# Antibody Fv mutations against a CBM-cenC domain-containing protein from Pentapetalae

Target, a CBM-cenC domain-containing protein (possibly one domain of it): MEKLPKHDGADKSQNVEQNMISSFSSRATNIIENHDFSQGLHSWHANCCSAFVVPCDASHYKEAASKQAGGYAVVTNRKECWQGLEQDITHRVSPGSMYSVSSCVGVSGPLQGSADILATLKLEYRDSATSYLFVGRTSTSKETWENLEGTFSLSTMPQRAIFYLEGPSSGVDLLIKSVVITCTSPKGAEHVLLLETTISSRILDLRMA

Starting Fv, VH and VL, each numbered sequentially along its chain: VH: QVQLVQSGGGLVKPGGSLRLSCAASGFDIDLFQMSWIRQAPGKGLEWVSDISEKGDITEYADFVKGRLTISRDNVKNSMYLHMNSLRVEDTAVYYCARNHHFIAVWGQGTLVTVSA VL: EIVMTQSPGTLSLSPGETATLSCRASQMEENYSVAWYQQRRGQAPRLLIYGVTVRFTDTPDRFRGSGSGTDFILTISRLEPEDFAVYYCQYSVIKLTTFGQGTKLEIK

Co-folded model of the target and the binder:
Amino acid sequence: MEKLPKHDGADKSQNVEQNMISSFSSRATNIIENHDFSQGLHSWHANCCSAFVVPCDASHYKEAASKQAGGYAVVTNRKECWQGLEQDITHRVSPGSMYSVSSCVGVSGPLQGSADILATLKLEYRDSATSYLFVGRTSTSKETWENLEGTFSLSTMPQRAIFYLEGPSSGVDLLIKSVVITCTSPKGAEHVLLLETTISSRILDLRMA
Amino acid sequence: QVQLVQSGGGLVKPGGSLRLSCAASGFDIDLFQMSWIRQAPGKGLEWVSDISEKGDITEYADFVKGRLTISRDNVKNSMYLHMNSLRVEDTAVYYCARNHHFIAVWGQGTLVTVSA
Amino acid sequence: EIVMTQSPGTLSLSPGETATLSCRASQMEENYSVAWYQQRRGQAPRLLIYGVTVRFTDTPDRFRGSGSGTDFILTISRLEPEDFAVYYCQYSVIKLTTFGQGTKLEIK
Repeated sequence: MEKLPKHDGADKSQNVEQNMISSFSSRATNIIENHDFSQGLHSWHANCCSAFVVPCDASHYKEAASKQAGGYAVVTNRKECWQGLEQDITHRVSPGSMYSVSSCVGVSGPLQGSADILATLKLEYRDSATSYLFVGRTSTSKETWENLEGTFSLSTMPQRAIFYLEGPSSGVDLLIKSVVITCTSPKGAEHVLLLETTISSRILDLRMA
Repeated sequence: QVQLVQSGGGLVKPGGSLRLSCAASGFDIDLFQMSWIRQAPGKGLEWVSDISEKGDITEYADFVKGRLTISRDNVKNSMYLHMNSLRVEDTAVYYCARNHHFIAVWGQGTLVTVSA
Repeated sequence: EIVMTQSPGTLSLSPGETATLSCRASQMEENYSVAWYQQRRGQAPRLLIYGVTVRFTDTPDRFRGSGSGTDFILTISRLEPEDFAVYYCQYSVIKLTTFGQGTKLEIK
């Protein structure tokens, strides 16, 4: 039996303190609710499978890291590779904007070589069949936390937009520590900047380039 | 085990009609979009039609416009292709498939032959 | 409409060699998905790769998908006898799914 990852050292590679100087847009709002599972599975749904949250035991010890960690989700009883964990983001995305996805993910169970973990959008339109948009992918060959990254943009507004994480093959559990989706290039960002400059010409606060 | 079992093919004259059936076992089709894909003898795969989980949205390839109708009966766990005004060029093996993110579950194929 | 063109139409190779199969979309789309299928004679198609690069369940690691924009590649390393079959790419965008015409991989 392989052990679940218990170390959140991957979070140090995303240490915001050292990147605050260069990350003006670090204040962009994460559109994912309950992104760290501090509220259990609130806002999340297991897609034809099961899920539960393993709380971070460090939060009971009042460590500095425990403030960041709600825990991680374990997606189990997966009989097919598409079964994973999803969240409706329909009302938090805008067409024409560019979004960046980042997630800390892992696997537990019998691996046959490398395992692929995929970030996908399920898009439902009123006048067409459901579409699936590939957003990002990462691979692992062992029980380690991996960073999954991707980007997406929607040209038209779907009736529903569902973000989900899926893979690996059946019989292997999917582990999710965090999910962050932020807008990196709003539609008309150059026009918004021009409008803000005109209206607030006395205050040169350029939060977006 | 997840599978799709097809029936309903055969020989028909031009202008005729057939109904193809596709029965699912090992899963509930009401959770999935379903597709028909065909393959003329010695030719490649051609998408024919899709149907949404509830059956309220259907899509068709241009070459079948107005002649084929996809439908589903989620209570019977089945999908159908109603074929009318058939032409010789509709001769093909017709596959039903579960279309969820990708097409990994295929029926065994049903031959439809349209000839005078 | 989008046309997927596969090349070559036929590829003759021996076991142990590496096959490179190409699939080109007639126009670039912002949001797309690409899948690759194998079809052996007399059988239904079998999914190998989805999401451009992701191996489906039980797809051997000698199958690799790659590409972006309009150009996509299926690479099959260390060809086995069972790999000699017809391969199709599938391009999916919102409201549209289309297959390439196929590449026949035959034993030399």

Structures and outcomes alike are computed: a prediction model's view of the interface, not a laboratory measurement, decides how each design ranks.

1. The first design carried VH Phe102Val, and it scored above its parent, the starting Fv. Phe102, in CDR-H3, had packed on the target's Cys81 and Trp82. Val102 only grazed Cys81, while VH Asp50 gained contact with Ala129 and VL Ile94 with Leu123. The smaller side chain may relieve crowding here, although the contacts alone do not prove it. The mutation was kept, giving a new parent.

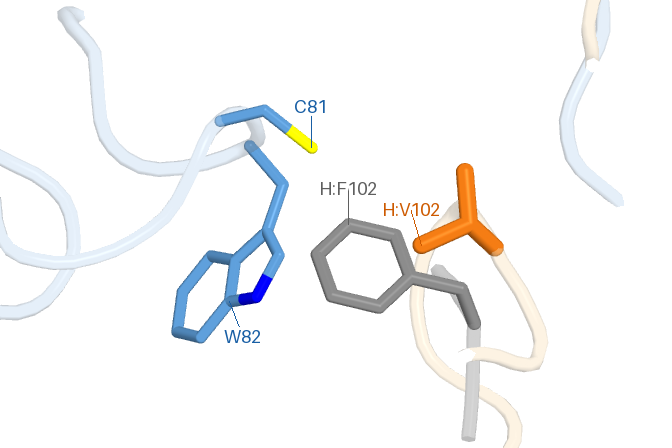
VH Phe102Val, old side chain in gray and new one in orange, with the target's Cys81 and Trp82 in blue. Each close-up shows one of several predicted models, with close polar atoms joined by dashes; a bond that most other predictions lack is treated as absent in the text.

2. VH His101Trp, also in CDR-H3, ranked below the parent. His101 had packed on the target's Trp82, Tyr132 and Tyr164 and hydrogen-bonded to Glu166. Trp101 kept the Glu166 bond and the Tyr132 contact, added Thr120, and lost Trp82 and Tyr164. VL Asn31 gained a hydrogen bond to the backbone of Phe134 and packing on Phe152, yet the calculation still disfavored the change. Tryptophan's bulk may suit this spot poorly. The parent stayed.

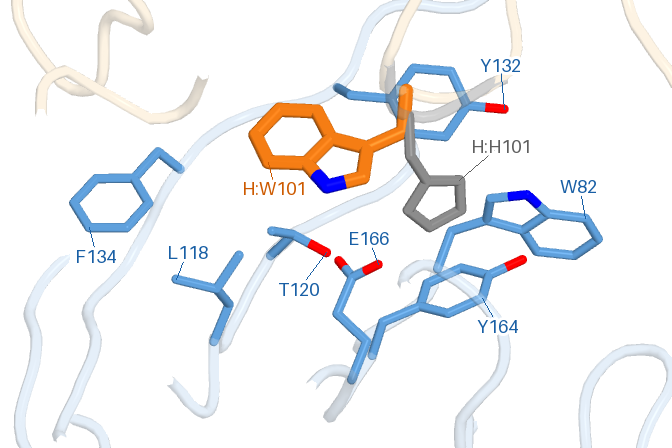
VH His101Trp, with target residues Trp82, Leu118, Thr120, Tyr132, Phe134, Tyr164 and Glu166.

3. With VL Thr57Leu, in CDR-L2, predicted affinity fell sharply. Thr57 had made only slight contact with the target's Ser169, and the model could not place the leucine variant with confidence, so there are no new contacts to read. A nonpolar side chain gains little beside a serine, but that hardly accounts for so large a drop. The parent was retained.

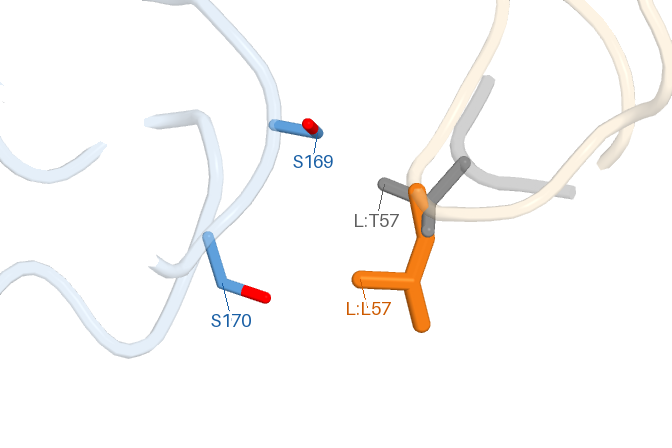
VL Thr57Leu, with target residues Ser169 and Ser170.

4. VH Arg98Tyr + VL Arg55Tyr was strongly disfavored by the calculation. Arg98, in CDR-H3, had formed a salt bridge with the target's Glu80, and Arg55, in CDR-L2, had sat lightly against Asp116. Tyrosine carries no positive charge to offer either acid, which probably contributed. The complex was not placed reliably, and the pair does not show which mutation did more harm. The parent was unchanged.

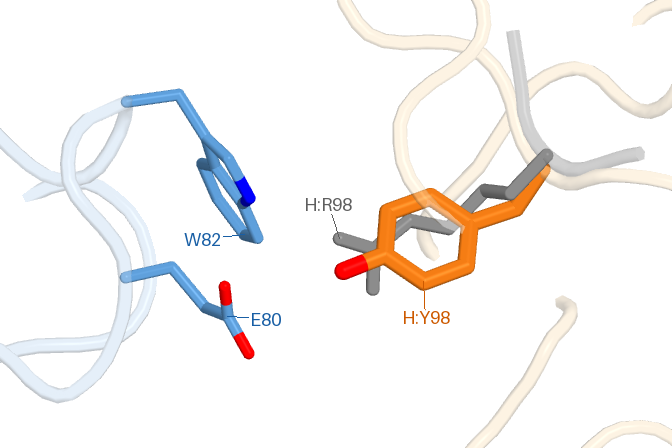
VH Arg98Tyr, with target residues Glu80 and Trp82.

5. VH Ile57Trp + VL Tyr50Ile scored far below the parent. Ile57, in CDR-H2, had packed on the target's Ser128; Tyr50, a framework residue beside CDR-L2, had packed on Leu118. The first mutation added a great deal of bulk and the second removed an aromatic ring, and either could be at fault. No trustworthy pose came back for the variant, so the old contacts are the only guide. The design was set aside.

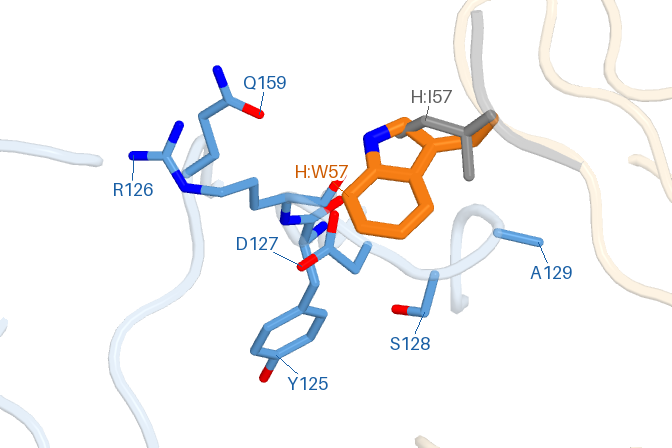
VH Ile57Trp, the variant laid onto the earlier design's pose, with target residues Tyr125, Arg126, Asp127, Ser128, Ala129 and Gln159.

6. VH Gln33Leu + VL Gly51Lys ranked much lower than the parent. Gln33, in CDR-H1, had packed on the target's Thr130 and hydrogen-bonded to its backbone; Leu33, which cannot form that bond, only brushed Ala129. In CDR-L2, Gly51 had lain near Phe134, and Lys51 made a salt bridge with Glu166 and a hydrogen bond to Thr120. The binder also shifted, losing the VH Glu53 salt bridge with Lys122, the VH Asp50 contact with Ala129 and the VL Ile94 contact with Leu123. The new charge pair evidently did not compensate, and the parent stood.

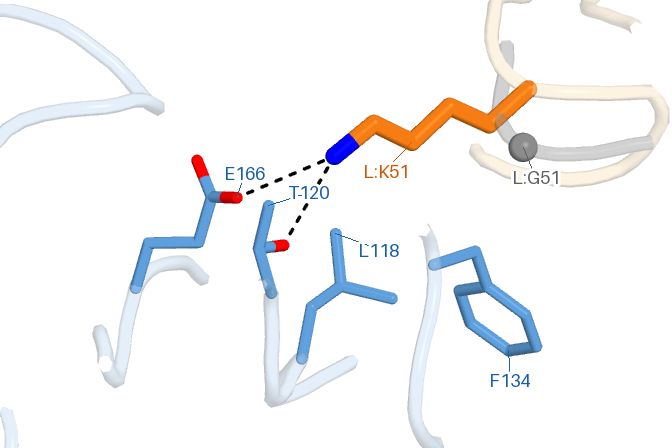
VL Gly51Lys, with target residues Leu118, Thr120, Phe134 and Glu166.

7. VH Arg98Lys, tested alone, was heavily disfavored. Arg98 had paired with the target's Glu80, and lysine keeps the positive charge, yet the model settled on no dependable pose. Charge by itself therefore seems insufficient at this position. Arginine's larger, more versatile hydrogen-bonding group may matter, though no new contacts exist to confirm it. The parent remained.

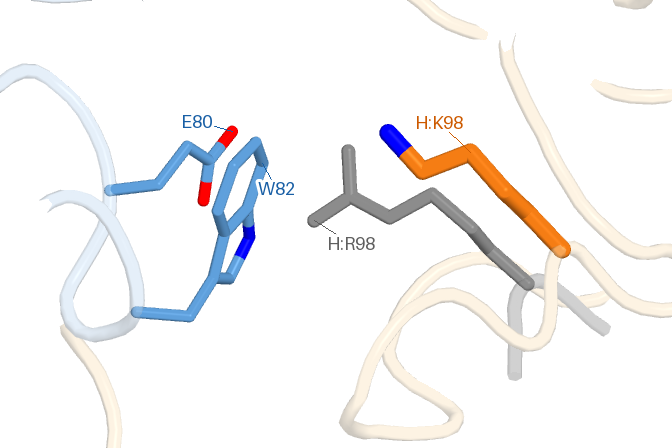
VH Arg98Lys, with target residues Glu80 and Trp82.

8. VH His100Tyr + VL Tyr50Gln brought a large fall in predicted affinity. His100, in CDR-H3, had packed on the target's Trp82, and Tyr50 on Leu118. Tyr100 is still aromatic but bulkier, whereas Gln50 gives up the ring that had faced a leucine; the latter loss is a plausible factor. The variant's placement was too uncertain to separate the two effects. Neither mutation was carried forward.

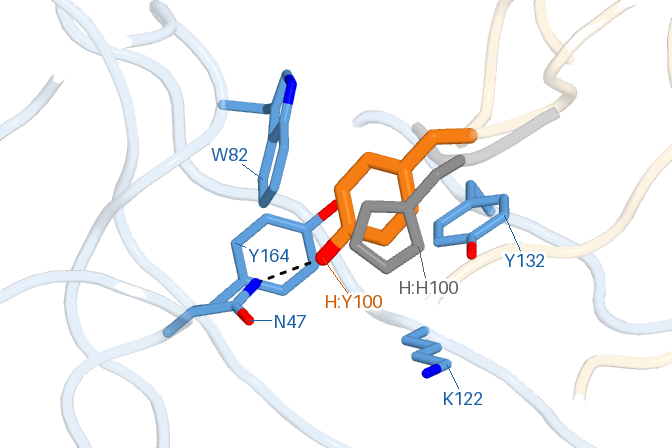
VH His100Tyr, with target residues Asn47, Trp82, Lys122, Tyr132 and Tyr164.

9. VL Gly51Leu, a single mutation, scored far below the parent. Leu51 packed on the target's Phe134, which Gly51 had only approached. Elsewhere, VH His101 lost its contact with Tyr164 and VL Ile94 its contact with Leu123. Glycine has no side chain, so any replacement may crowd this part of the interface, even one that finds a hydrophobic partner. The parent was kept.

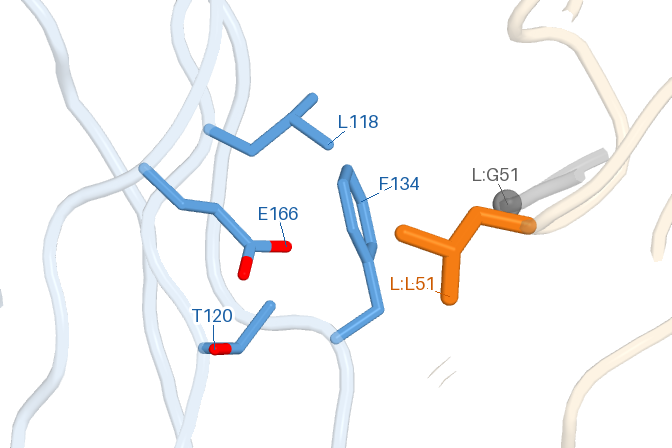
VL Gly51Leu, with target residues Leu118, Thr120, Phe134 and Glu166.

10. VH Ile57Val + VL Ser33Asn was favored by the calculation. In CDR-H2, Ile57 had packed on the target's Ser128; the slightly smaller Val57 held that contact and added Arg126. In CDR-L1, Ser33 had barely met Phe134, while the larger Asn33 packed on it, and neighboring VL Asn31 gained Phe152. The added contacts may explain the rise, but the two mutations were not tested apart. Both were carried into a new parent.

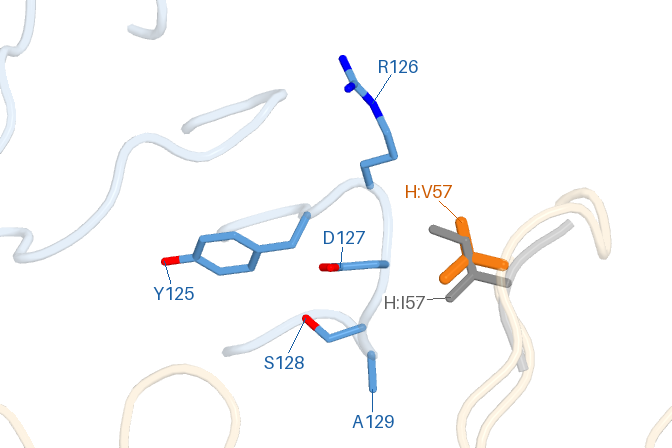
VH Ile57Val, with target residues Tyr125, Arg126, Asp127, Ser128 and Ala129.

11. VH Gln33His, made alone, ranked far below the new parent. Gln33 had packed on the target's Thr130 and hydrogen-bonded both to that residue and to its backbone. His33 packed on Ala129 and Thr130 but formed neither bond, and their loss is the likeliest reason for the fall. VH Asp50 also lost Ala129, VL Asn31 lost a hydrogen bond to the backbone of Thr151, and VH Glu53 moved away from the like-charged Glu124. The parent was not replaced.

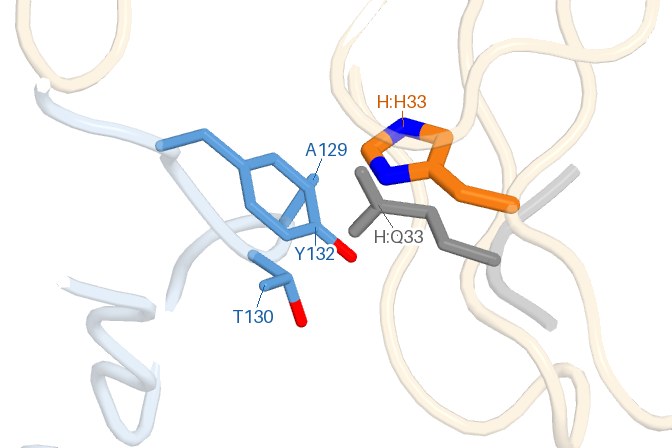
VH Gln33His, with target residues Ala129, Thr130 and Tyr132.

12. VL Tyr50Pro + VL Lys95Phe was another strongly disfavored design. Tyr50 had packed on the target's Cys81, Leu118 and Phe134. Lys95, in CDR-L3, had packed on Tyr125 and Ser128, with its own backbone hydrogen-bonded to Ser131. Proline removes the aromatic ring at position 50, a probable cost, but the shares cannot be divided, and the model offered no confident arrangement. The parent carried on.

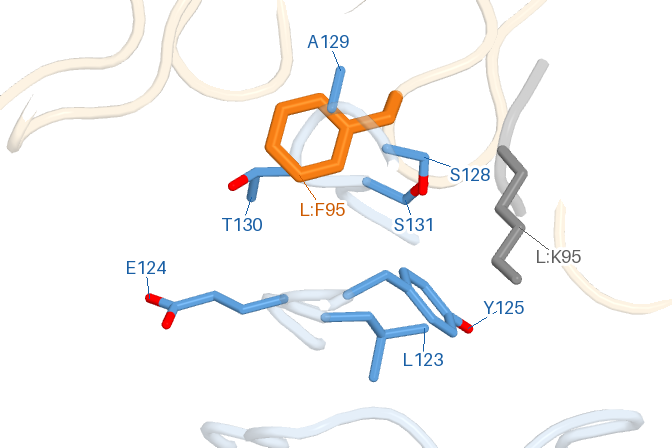
VL Lys95Phe, the variant laid onto the earlier design's pose, with target residues Leu123, Glu124, Tyr125, Ser128, Ala129, Thr130 and Ser131.

13. VH Leu31Met + VL Glu30Asp left the ranking essentially level with the parent. In CDR-H1, Met31 packed on the target's Cys48, which Leu31 had hardly met. In CDR-L1, Glu30 had lightly touched Ser153, and the shorter Asp30 lightly touched Thr151. VL Tyr32 gained packing on Phe134, Val135 and Gly136, but VH Gln33 lost one hydrogen bond to Thr130, and VL Asn31 lost Phe152 and its bond to the Thr151 backbone. Gains and losses may simply have offset each other. Neither mutation was retained.

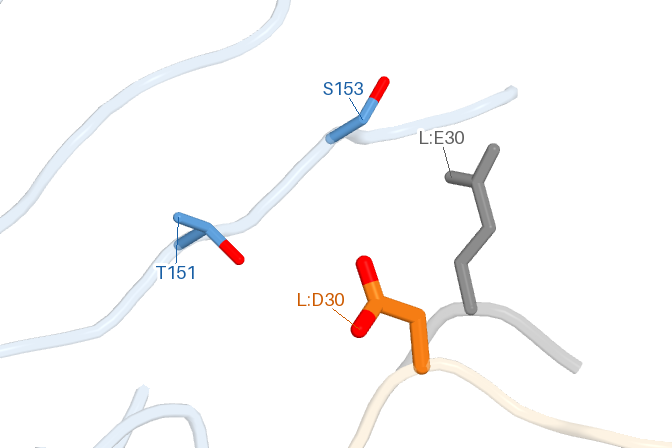
VL Glu30Asp, with target residues Thr151 and Ser153.

14. VH Leu31Asp + VH His101Gly ranked higher than the parent. Position 31 made only marginal contact with the target's Cys48 before and after. His101 had packed on Trp82, Tyr132, Tyr164 and Glu166 and hydrogen-bonded to Glu166; Gly101 merely neared Tyr132. VH His100 exchanged a hydrogen bond to Tyr132 for packing on it, and VH Gln33 lost one of its bonds to Thr130. The contacts do not explain the gain, though less bulk at 101 may help. Both mutations entered the new parent, without separate credit.

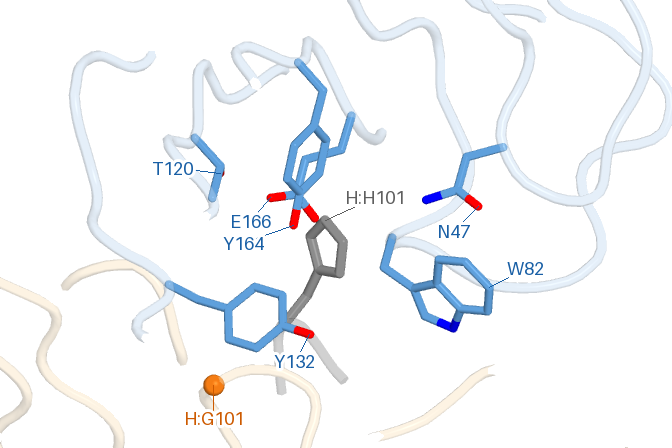
VH His101Gly, with target residues Asn47, Trp82, Thr120, Tyr132, Tyr164 and Glu166.

15. For VL Ile94Leu, in CDR-L3, predicted affinity dropped steeply. Ile94 had packed on the target's Leu123, Tyr125, Leu133 and Leu154. Leu94 kept only Leu133 among these, adding packing on Ser131 and a hydrogen bond from its own backbone to that serine. VH Val57 lost Arg126, and VL Glu30 lost Met98 and its bond to Thr151. Leucine is as hydrophobic and as large as isoleucine, so side-chain shape probably matters here. The parent held its place.

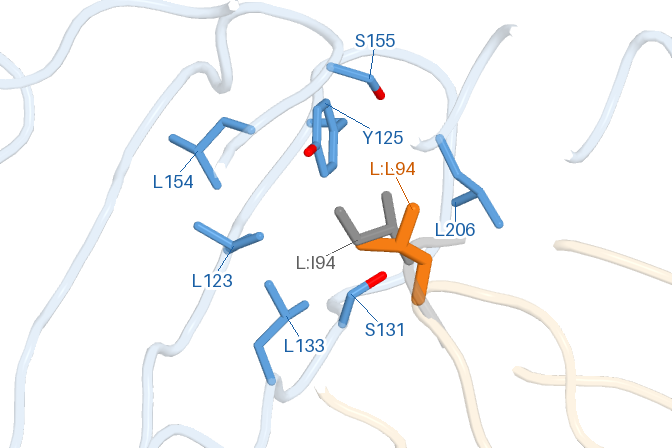
VL Ile94Leu, with target residues Leu123, Tyr125, Ser131, Leu133, Leu154, Ser155 and Leu206.

16. VL Glu30Tyr + VL Lys95Val scored below the parent, by less than the steepest falls. Tyr30 kept the hydrogen bond to the target's Thr151 and packed on Thr151 and His191, but gave up Met98. Lys95 had made a salt bridge with Asp127 and packed on Tyr125 and Ser128; Val95 kept only the backbone bond to Ser131 and packed on Ile203. The pose moved, bringing VL Leu96 against Leu206. Losing the lysine's charge probably hurt, but the pairing leaves this unproven. The parent was preserved.

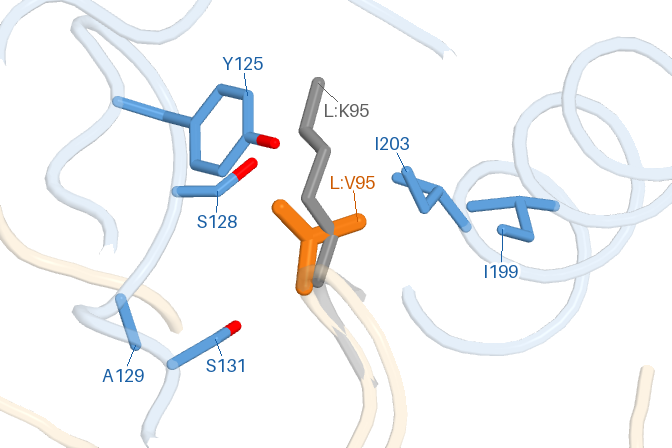
VL Lys95Val, the old binder laid onto the new pose, with target residues Tyr125, Ser128, Ala129, Ser131, Ile199 and Ile203.

17. VH Phe32Arg + VL Val93Tyr fell far below the parent. Phe32, in CDR-H1, had packed on the target's Trp82, whereas Arg32 only skirted Asn47 and Cys48. In CDR-L3, position 93 made slight contact either way. VH His100 gained a hydrogen bond to Tyr164 and VL Ile94 one from its backbone to Ser131, but VH Val57 lost Arg126 and VL Glu30 lost Met98 and Thr151. Losing the aromatic contact with Trp82 is a likely contributor, not an isolated cause. The parent was left as it was.

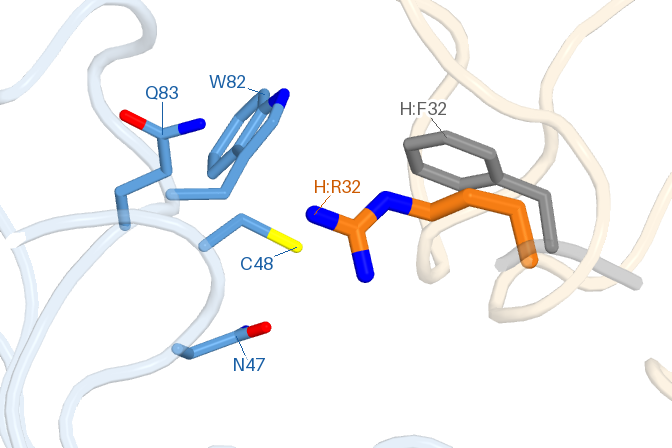
VH Phe32Arg, with target residues Asn47, Cys48, Trp82 and Gln83.

The best design overall was the one from paragraph 14, carrying VH Leu31Asp, Ile57Val, His101Gly and Phe102Val with VL Ser33Asn. It ranked far above the starting Fv, and its interface was predicted with confidence.

Final Fv, VH and VL: VH: QVQLVQSGGGLVKPGGSLRLSCAASGFDIDDFQMSWIRQAPGKGLEWVSDISEKGDVTEYADFVKGRLTISRDNVKNSMYLHMNSLRVEDTAVYYCARNHGVIAVWGQGTLVTVSA VL: EIVMTQSPGTLSLSPGETATLSCRASQMEENYNVAWYQQRRGQAPRLLIYGVTVRFTDTPDRFRGSGSGTDFILTISRLEPEDFAVYYCQYSVIKLTTFGQGTKLEIK

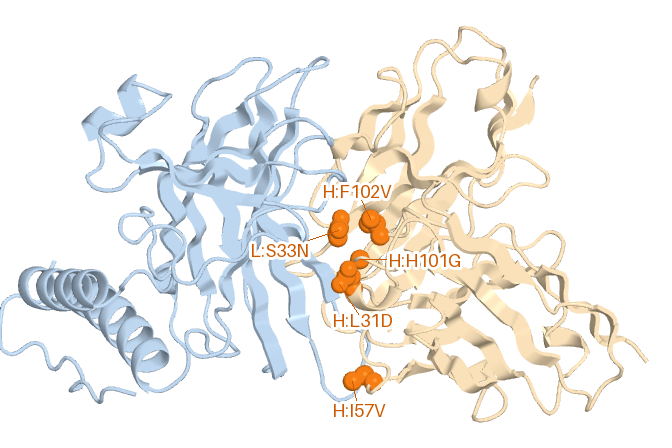
The whole final complex, target in pale blue and binder in pale orange, with the side chains that differ from the start as orange spheres.

## What this target wants from a binder

The predictions favor a polar VH Gln33 that can hydrogen-bond to the backbone of the target's Thr130; leucine and histidine both lost that bond, and histidine failed alone. They favor arginine at VH 98, opposite Glu80, where even lysine ranked far lower. At VL 94 they favor isoleucine, set among Leu123, Tyr125, Leu133 and Leu154, over leucine.

Other preferences are less certain because the mutations came in pairs. An aromatic residue seems to suit VH 32, against Trp82, and VL 50, against Cys81 and Leu118. Lysine seems to suit VL 95, near Asp127, and a compact branched residue VH 57, beside Arg126 and Ser128. VL Asn33 arrived in a favored pair and may help by reaching Phe134.

Bulk is the main thing to avoid. VL Gly51 tolerated neither leucine nor, in a pair, lysine. At VH 102, valine was favored over phenylalanine; at VH 101, tryptophan ranked lower, while glycine appeared in a favored pair. VL Thr57 is best left alone, for reasons its slight contact does not reveal. Extra contacts did not guarantee a better ranking: the predictions favor keeping the well-fitted polar, charged and hydrophobic partners over filling every gap.